Nanobody recognition of a helix and loop surface on acylphosphatase

A surface that mixes proline, methionine and tyrosine with exposed backbone and charged side chains poses a double problem: a binder must cover the nonpolar parts without leaving polar groups stranded away from water. This site, on acylphosphatase from Carnobacteriaceae, spread such groups over helices and loops. All structures and binding effects described here were predicted by computation, and none was measured.

Target sequence: MKTVILVATGRVQGVGFRYMTKYRADLLKIYGIVKNQEDGTVYIEANGPEEKLNRFIEVVRASPSPSGNVTHLEVIENPAIKLRDKFTITD

Starting nanobody (VHH): EVQLVESGGGVVQPGRSLRLSCAASGFTLRSDEMHWVRQAPGKGLEWIGNIFPDGTRLYNPSLKSLVTISRDDSTNTLYLQMNSLRAEDTAIYYCARYALYYSSPDGRYKPEISWGKGTLVTVSS

Modelled complex:
């Protein structure tokens, strides 16, 4: 079980990013949240088995929708985040 | 060679409906995620929605009541149905193919995105 915070910078709001991120997370059985931040970034908390979580991180880095473009992805391992049993969009 | 050609754009009055087409060649449209995206004059890209290989669709919630994405596998054509058009729907509409592949030289996953040239929809009285 691994826990991470991701902060995506780039063309990430209004471009299907959160919706496709949830879809990718559900396929990999990664749980957590995704939300837009006021500074134009997208914030993600995610928990799951290390191998699948690493795959999820790379999908996010590659930009999960064609209209988006991630120019920077901050990845922070953080064992203090809440463990979840579903992946939701929280605006 | 992968090609996407949108058609069906034009000038329409507010309140009317319009169906856009995206003819695909060089790949089987059902095999990949297909997306519709638009760009209004002077604005950034706005995601409309997609259809997955299994037929599942996702839509931008702000547009969900106004649009429907479908495809015809026999003609390899993707469709966007738009209803109750408003002036703010004036935009260039693009279809896009999205695939994710593992790049051996880079040691990571990369998106492969193919874009059409777009079709202009102008909603005007």
């Amino acid at each position: 079980m691994k826990t991470v915070i991701l902060v995506a910078t780039g063309r990430v709001q209004g471009v299907g990013f959160r919706y496709m991120t949830k879809y990718r997370a559900d396929l990999l059985k990664i749980y957590g949240i995704v939300k837009n931040q006021e500074d134009g970034t997208v914030y993600i908390e995610a928990n799951g088995p290390e191998e699948k979580l690493n795959r999820f991180i790379e999908v996010v880095r590659a930009s999960p929708s064609p209209s988006g473009n991630v120019t920077h992805l901050e990845v922070i391992e953080n064992p203090a985040i809440k463990l979840r049993d579903k992946f939701t969009i929280t605006d | 060679e992968v090609q996407l050609v949108e058609s069906g754009g034009g000038v329409v009055q507010p309140g009317r409906s319009l169906r856009l087409s995206c003819a695909a060649s060089g790949f089987t449209l059902r095999s990949d995620e297909m997306h519709w995206v638009r760009q209004a004059p002077g604005k950034g890209l706005e995601w409309i929605g997609n259809i997955f290989p299994d037929g599942t669709r996702l839509y931008n919630p702000s547009l969900k009541s106004l649009v429907t994405i479908s495809r015809d596998d026999s003609t390899n054509t993707l469709y966007l149905q738009m209803n109750s058009l408003r002036a703010e729907d004036t935009a260039i509409y693009y279809c896009a193919r999205y695939a994710l592949y593992y790049s051996s030289p880079d040691g990571r996953y990369k998106p492969e995105i193919s874009w059409g040239k777009g079709t202009l929809v102008t909603v005007s009285s």

Residues are numbered sequentially along each chain, without an antibody numbering scheme. In the starting model, binder H35 in CDR1, Y98 in CDR3 and several neighbors surrounded the target loop from S63 to S67. Binder E33 and F52 faced the target helix bearing M20, Y23 and R24, while framework W47 made a backbone hydrogen bond with target G14. Each design was made by editing the current lead, initially this nanobody.

The first design was H35->I + Y98->I. H35 had packed against target M20 and P66, while Y98 lay along target P64, S65 and P66 and hydrogen-bonded to the S63 backbone. Predicted binding was greatly reduced. No reliable bound structure emerged, so the cost of removing the two rings could be neither traced to particular contacts nor divided between them.

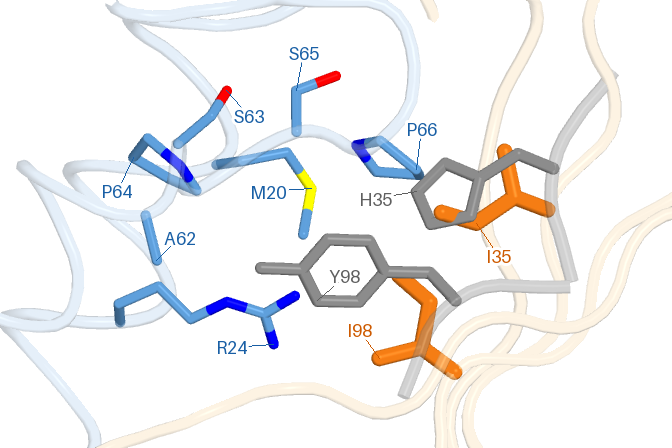
H35->I + Y98->I near target M20 and S63 to P66, with old side chains gray, new ones orange and target residues blue. In every panel, a dashed line is a polar contact in that particular model; only those that persist from model to model count as bonds in the text.

In E33->H + P111->L, the glutamate had formed a salt bridge with target R24, and the CDR3 proline had grazed target A62. The pair was predicted to diminish binding. H33 rested on target Y23, L111 remained peripheral, and binder L58 gained contact with target Y19. Losing the charge pair was a plausible cost, although neither edit was tested alone.

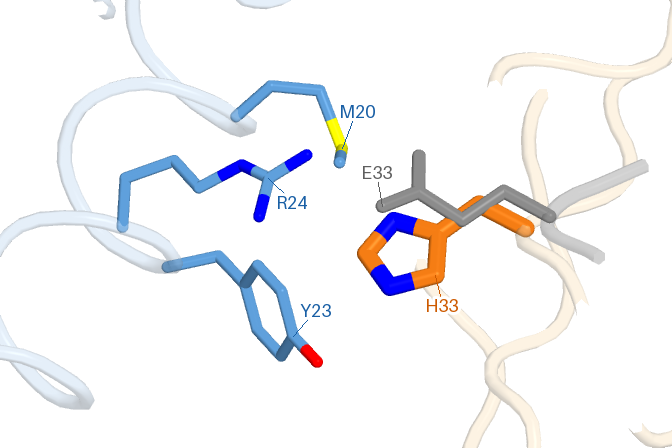
E33->H beside target M20, Y23 and R24.

H35->A + Y98->N put smaller side chains in place of the rings covering target M20 and the proline-rich loop. Predicted binding was reduced. A35 and N98 hardly reached the target. Binder N50 and L58 gained packing on the helix, but L45 and A96 lost theirs on the loop, and W47 lost its backbone hydrogen bond, suggesting that the whole interface had shifted.

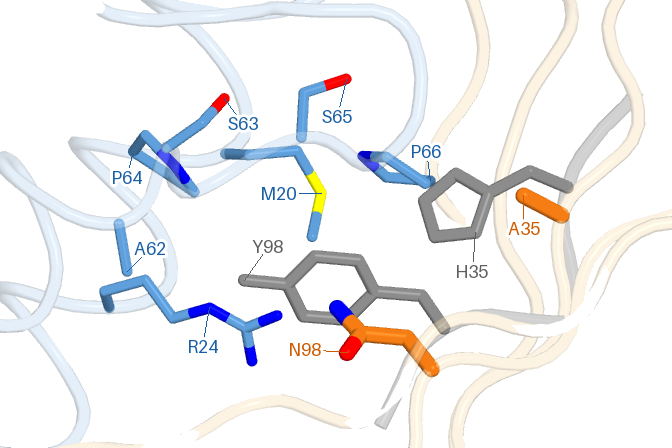
H35->A + Y98->N with target M20, R24 and A62 to P66.

Y98->R alone replaced the ring lying along target P64 to P66. This edit was predicted to diminish binding sharply, and the complex could not be modelled with confidence. A flexible, charged side chain was probably a poor substitute for an aromatic face against prolines, particularly with target R24 nearby.

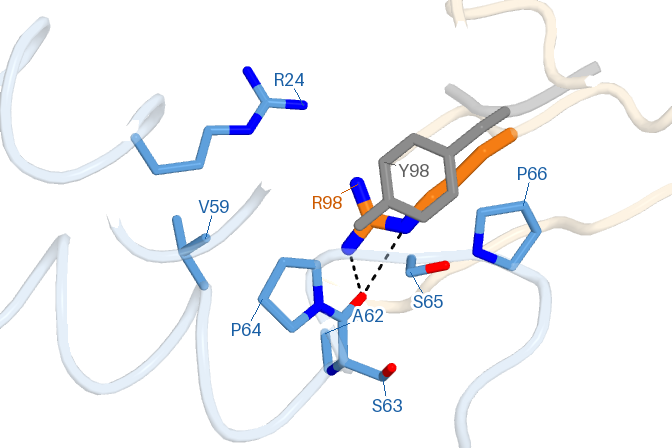
Y98->R near target R24 and S63 to P66.

F52->W + P111->W enlarged both the CDR2 ring that rested on target M20 and Y23 and the residue that skimmed target A62. Predicted binding was greatly reduced. There was no dependable pose to inspect, so crowding by either indole remained a conjecture.

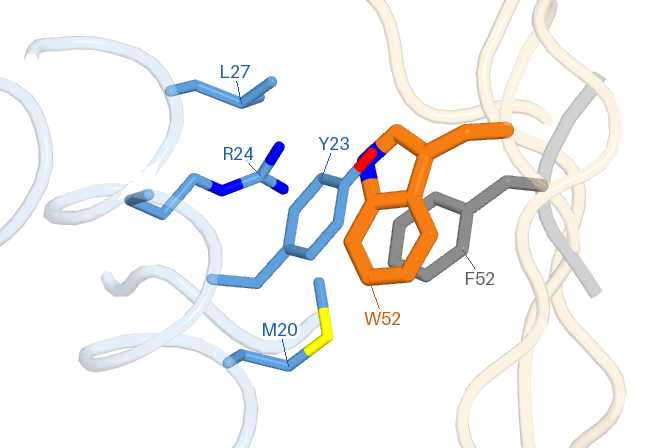
F52->W among target M20, Y23, R24 and L27.

Y98->L + Y109->K changed two CDR3 tyrosines, the first set against the target's proline-rich loop and the second lightly touching target E58 and A62. Predicted binding fell steeply. L98 only brushed the loop, K109 found no stable partner, and binder A96 and W115 lost loop contacts, although L100 gained target R24. Thinner coverage of the loop probably contributed.

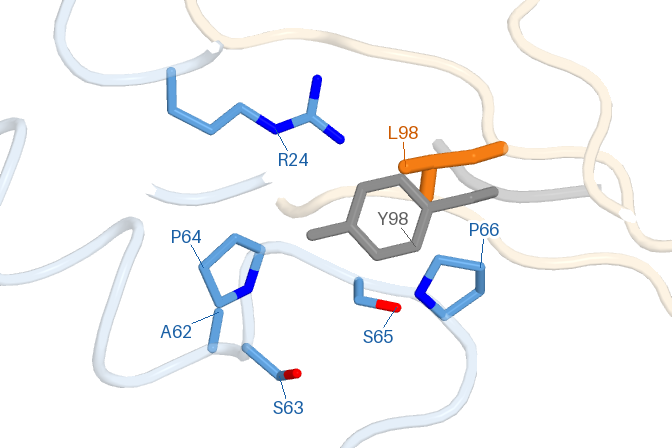
Y98->L alongside target R24 and A62 to P66.

Y98->F removed only the hydroxyl, which had bonded to the backbone of target S63. The edit was predicted to boost binding, and this design became the current lead. F98 kept the packing on target P64, S65 and P66, while binder A96 eased away from P66. The ring thus appeared to be the useful part of the tyrosine. A hydroxyl gives up water on entering an interface, and this hydrogen bond may not have repaid that cost.

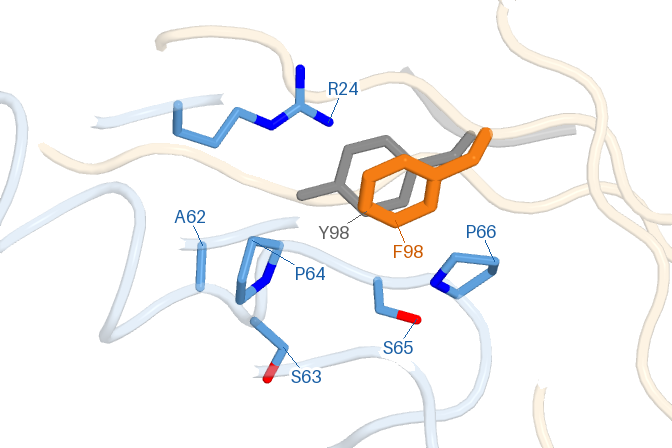
Y98->F with the target loop from S63 to P66.

Next came H35->Q + L58->I. The histidine had contacted target M20 and P66, and the CDR2 leucine had skirted target Y19, M20 and Y23. Predicted binding was greatly reduced. Q35 kept P66 and formed hydrogen bonds to target S65 and S67, but no longer packed on M20; I58 settled against Y19. The new polar bonds may have been a poor trade for a ring spanning helix and loop, though the edits were not separated.

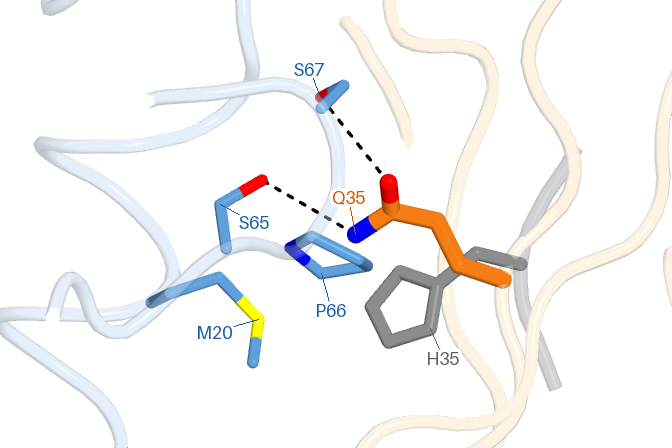
H35->Q with target M20, S65, P66 and S67.

F98->L + Y109->M replaced the ring on target P64 to P66 and a tyrosine that now lay against target E58 and V59. Together they were predicted to diminish binding strongly. M109 preserved those contacts, binder A96 regained target P66, and binder Y102 hydrogen-bonded to target R55, but L98 made only glancing contact. A branched aliphatic group again seemed unable to cover the loop as a flat ring did.

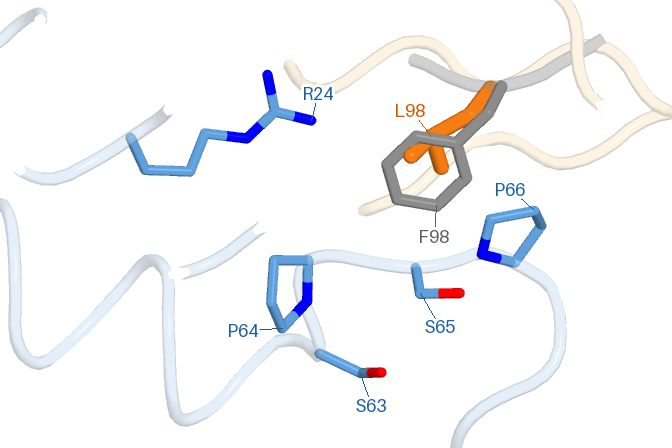
F98->L beside target R24 and S63 to P66.

N50->D + F52->I altered CDR2, where N50 had just reached target M20 and F52 had covered both M20 and Y23. Predicted binding was reduced. I52 retained only Y23, and D50 stayed at the edge of M20. Either the lost methionine packing or a new charge beside that nonpolar side chain could have been responsible.

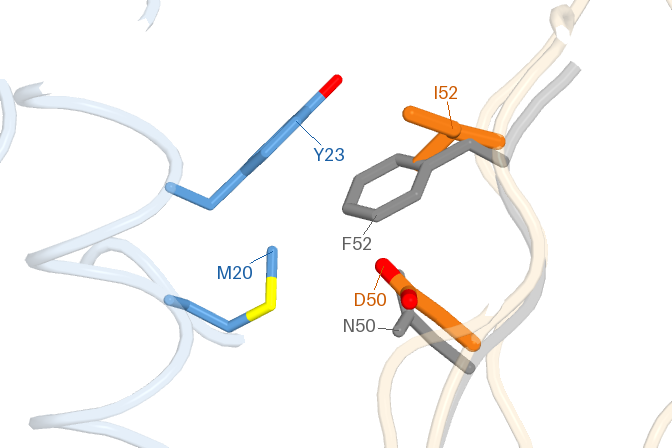
N50->D + F52->I facing target M20 and Y23.

In E33->W + R108->D, the glutamate had paired with target R24, whereas the CDR3 arginine had sat near the like charge of target R61. Predicted binding was much reduced, and no trustworthy pose was obtained. Any relief of repulsion may have been outweighed by bulk and lost charge at position 33, but there were no contacts to confirm this.

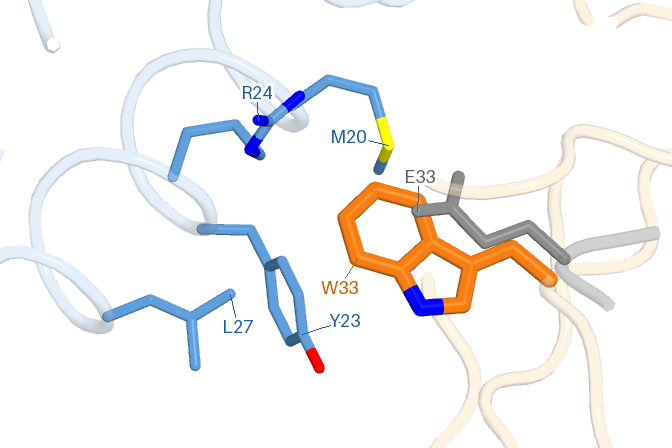
E33->W near target M20, Y23, R24 and L27.

R108->K + Y109->F kept the positive charge near target R61 and the ring against target E58 and V59. Predicted binding was essentially unchanged, and the edits were not retained. K108 grazed E58, while F109 packed on target R55 as well as E58 and V59. The hydroxyl at position 109 appeared dispensable.

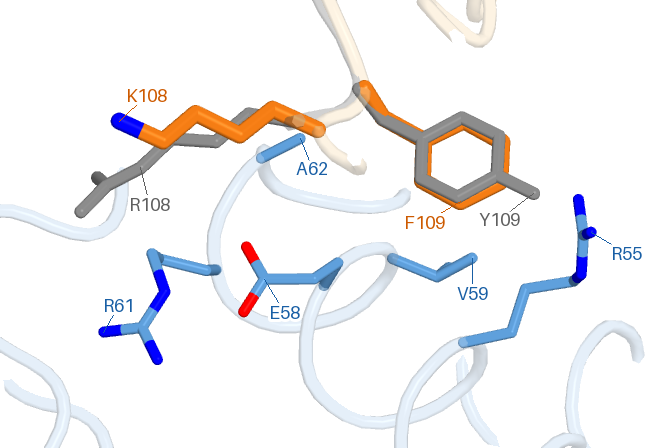
R108->K + Y109->F with target R55, E58, V59 and R61.

A96->S + Y109->R changed an alanine at the margin of target P66 and the tyrosine on target E58 and V59. The combination was predicted to diminish binding. S96 packed against P66 and binder P111 against target A62, but R109 held no steady contact despite the nearby glutamate. This patch seemed to suit nonpolar packing better than a long cationic side chain.

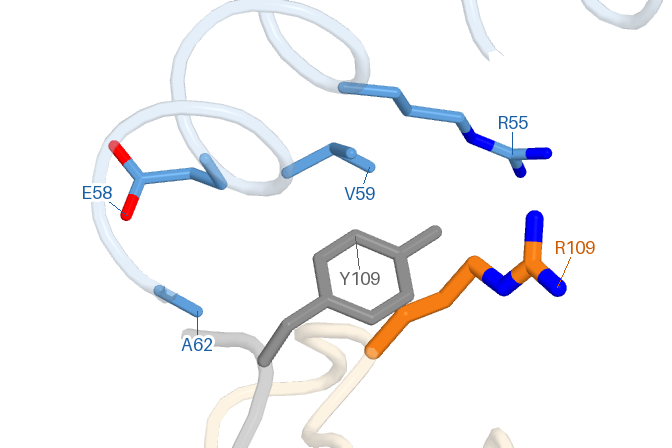
Y109->R beside target R55, E58, V59 and A62.

L29->V shortened a CDR1 residue that had no persistent contact with the target. Predicted binding stayed about the same, and the current lead was kept. Valine also made no lasting contact, consistent with a position outside the interface.

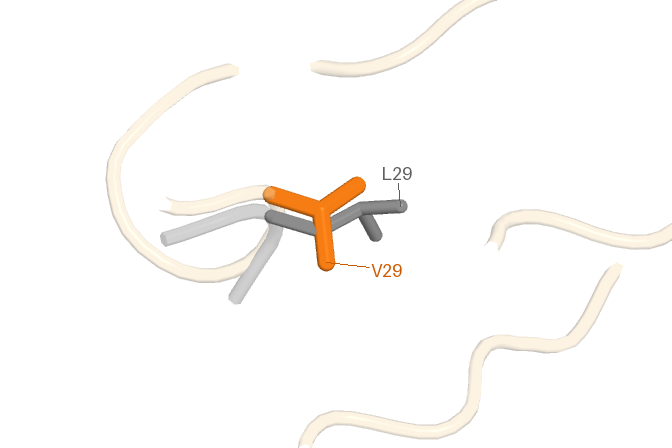
L29->V, with no target residue near enough to be drawn.

In T56->S + L58->I, the CDR2 threonine had lacked a steady partner, and the leucine had lightly touched target Y19, M20 and Y23. Predicted binding was improved, and both edits entered the current lead. The contacts were much as before and did not explain the gain. The result did suggest that Q35 had been the liability when I58 first appeared.

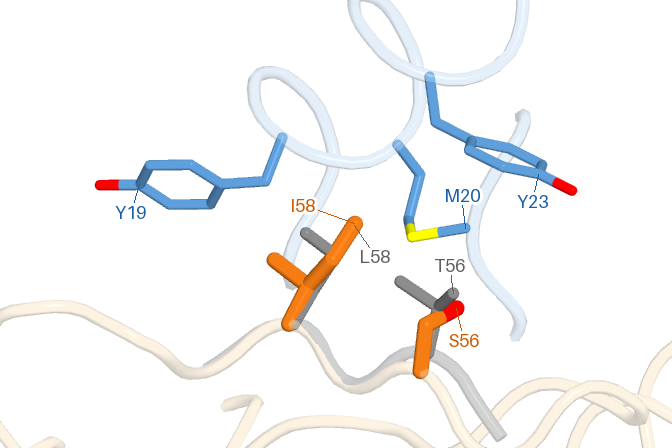
T56->S + L58->I near target Y19, M20 and Y23.

E33->Y + F52->K exchanged the acid paired with target R24 and the ring on target M20 and Y23. The edits were predicted to diminish binding severely, and the model gave no convincing placement. Removing a negative charge while adding a positive one near R24 was plausibly unfavorable, as was giving up the phenylalanine packing.

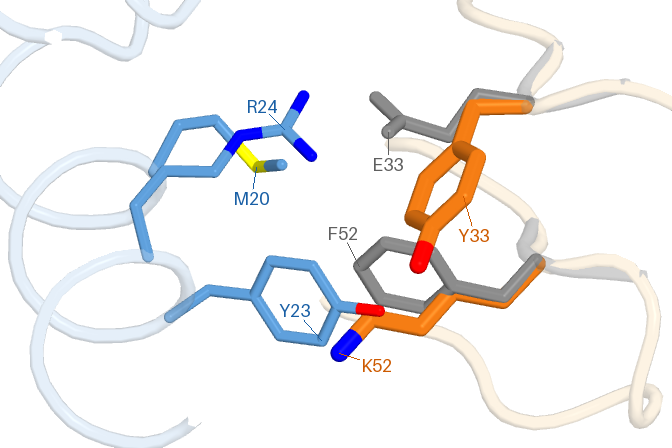
E33->Y + F52->K laid onto the earlier design's pose, with target M20, Y23 and R24.

F52->L + F98->L substituted leucine for the rings on target M20 and Y23 and on target P64 to P66. Predicted binding was reduced. L52 kept only Y23, and L98 scarcely met the loop. Binder W47 and I58 gained helix contacts, and Y109 traded target R55 for A62, but these adjustments apparently could not replace the aromatic surfaces.

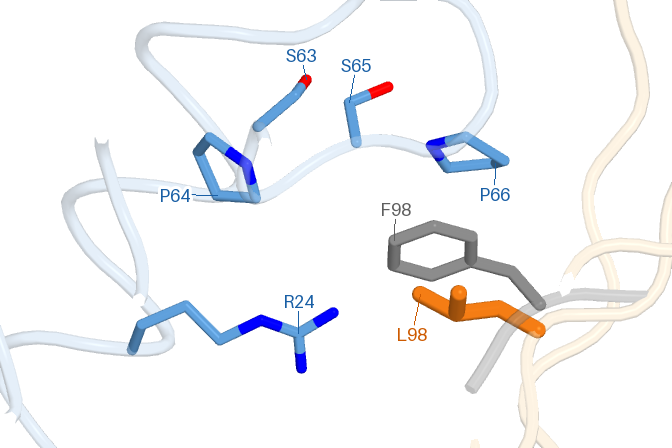
F98->L with target R24, P64, S65 and P66.

D32->N + P53->A changed residues in CDR1 and CDR2 that had made no steady target contact. The pair was predicted to boost binding and was carried forward. Neither new residue engaged the target, yet binder I58 gained packing on target Y23 and binder L100 on target R24, while the E33 salt bridge disappeared. An indirect adjustment of the binder loops was a possible cause, with neither edit separately responsible on this evidence.

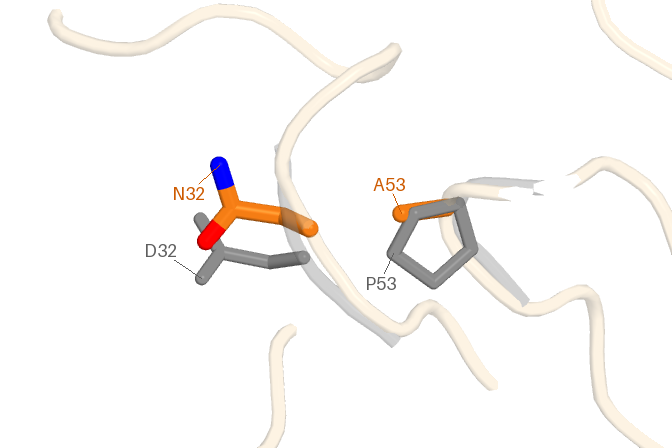
D32->N + P53->A, with no target residue close enough to be shown.

The best design overall combined D32->N + P53->A + T56->S + L58->I + Y98->F. Its predicted binding was greatly improved over the start, and its interface was modelled with confidence.

Final sequence: EVQLVESGGGVVQPGRSLRLSCAASGFTLRSNEMHWVRQAPGKGLEWIGNIFADGSRIYNPSLKSLVTISRDDSTNTLYLQMNSLRAEDTAIYYCARFALYYSSPDGRYKPEISWGKGTLVTVSS

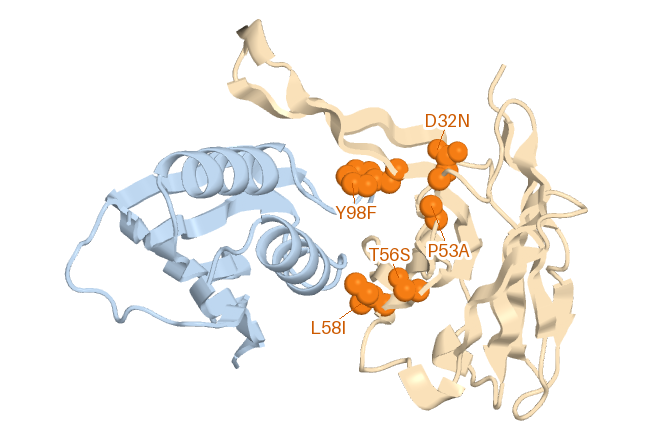
The final complex, with the target pale blue, the binder pale orange and side chains that differ from the start as orange spheres.

For this target, the predictions favored rings against the proline-rich loop and the adjacent helix. Phenylalanine was the best residue tried at binder position 98, covering target P64 to P66. Binder H35 spanned target M20 and P66, and F52 covered target M20 and Y23; every design replacing either fared worse, though always with a second edit. Position 109 accepted tyrosine or phenylalanine against target R55, E58 and V59. Unedited binder residues supplied much of the rest: V37, L45, I113 and W115 around target P66 and S67, W47 along target G14 to G16, and L100 and Y102 on target R24 and R55, respectively.

The predictions also favored keeping E33, although its salt bridge was not essential, and making modest changes at the edges of CDR1 and CDR2. They disfavored designs with nonaromatic residues at 52 or 98, positive charge at 109, or tryptophan at 33 or at 52 and 111 together. Above all, they favored preserving broad, flat packing over trading it for additional hydrogen bonds.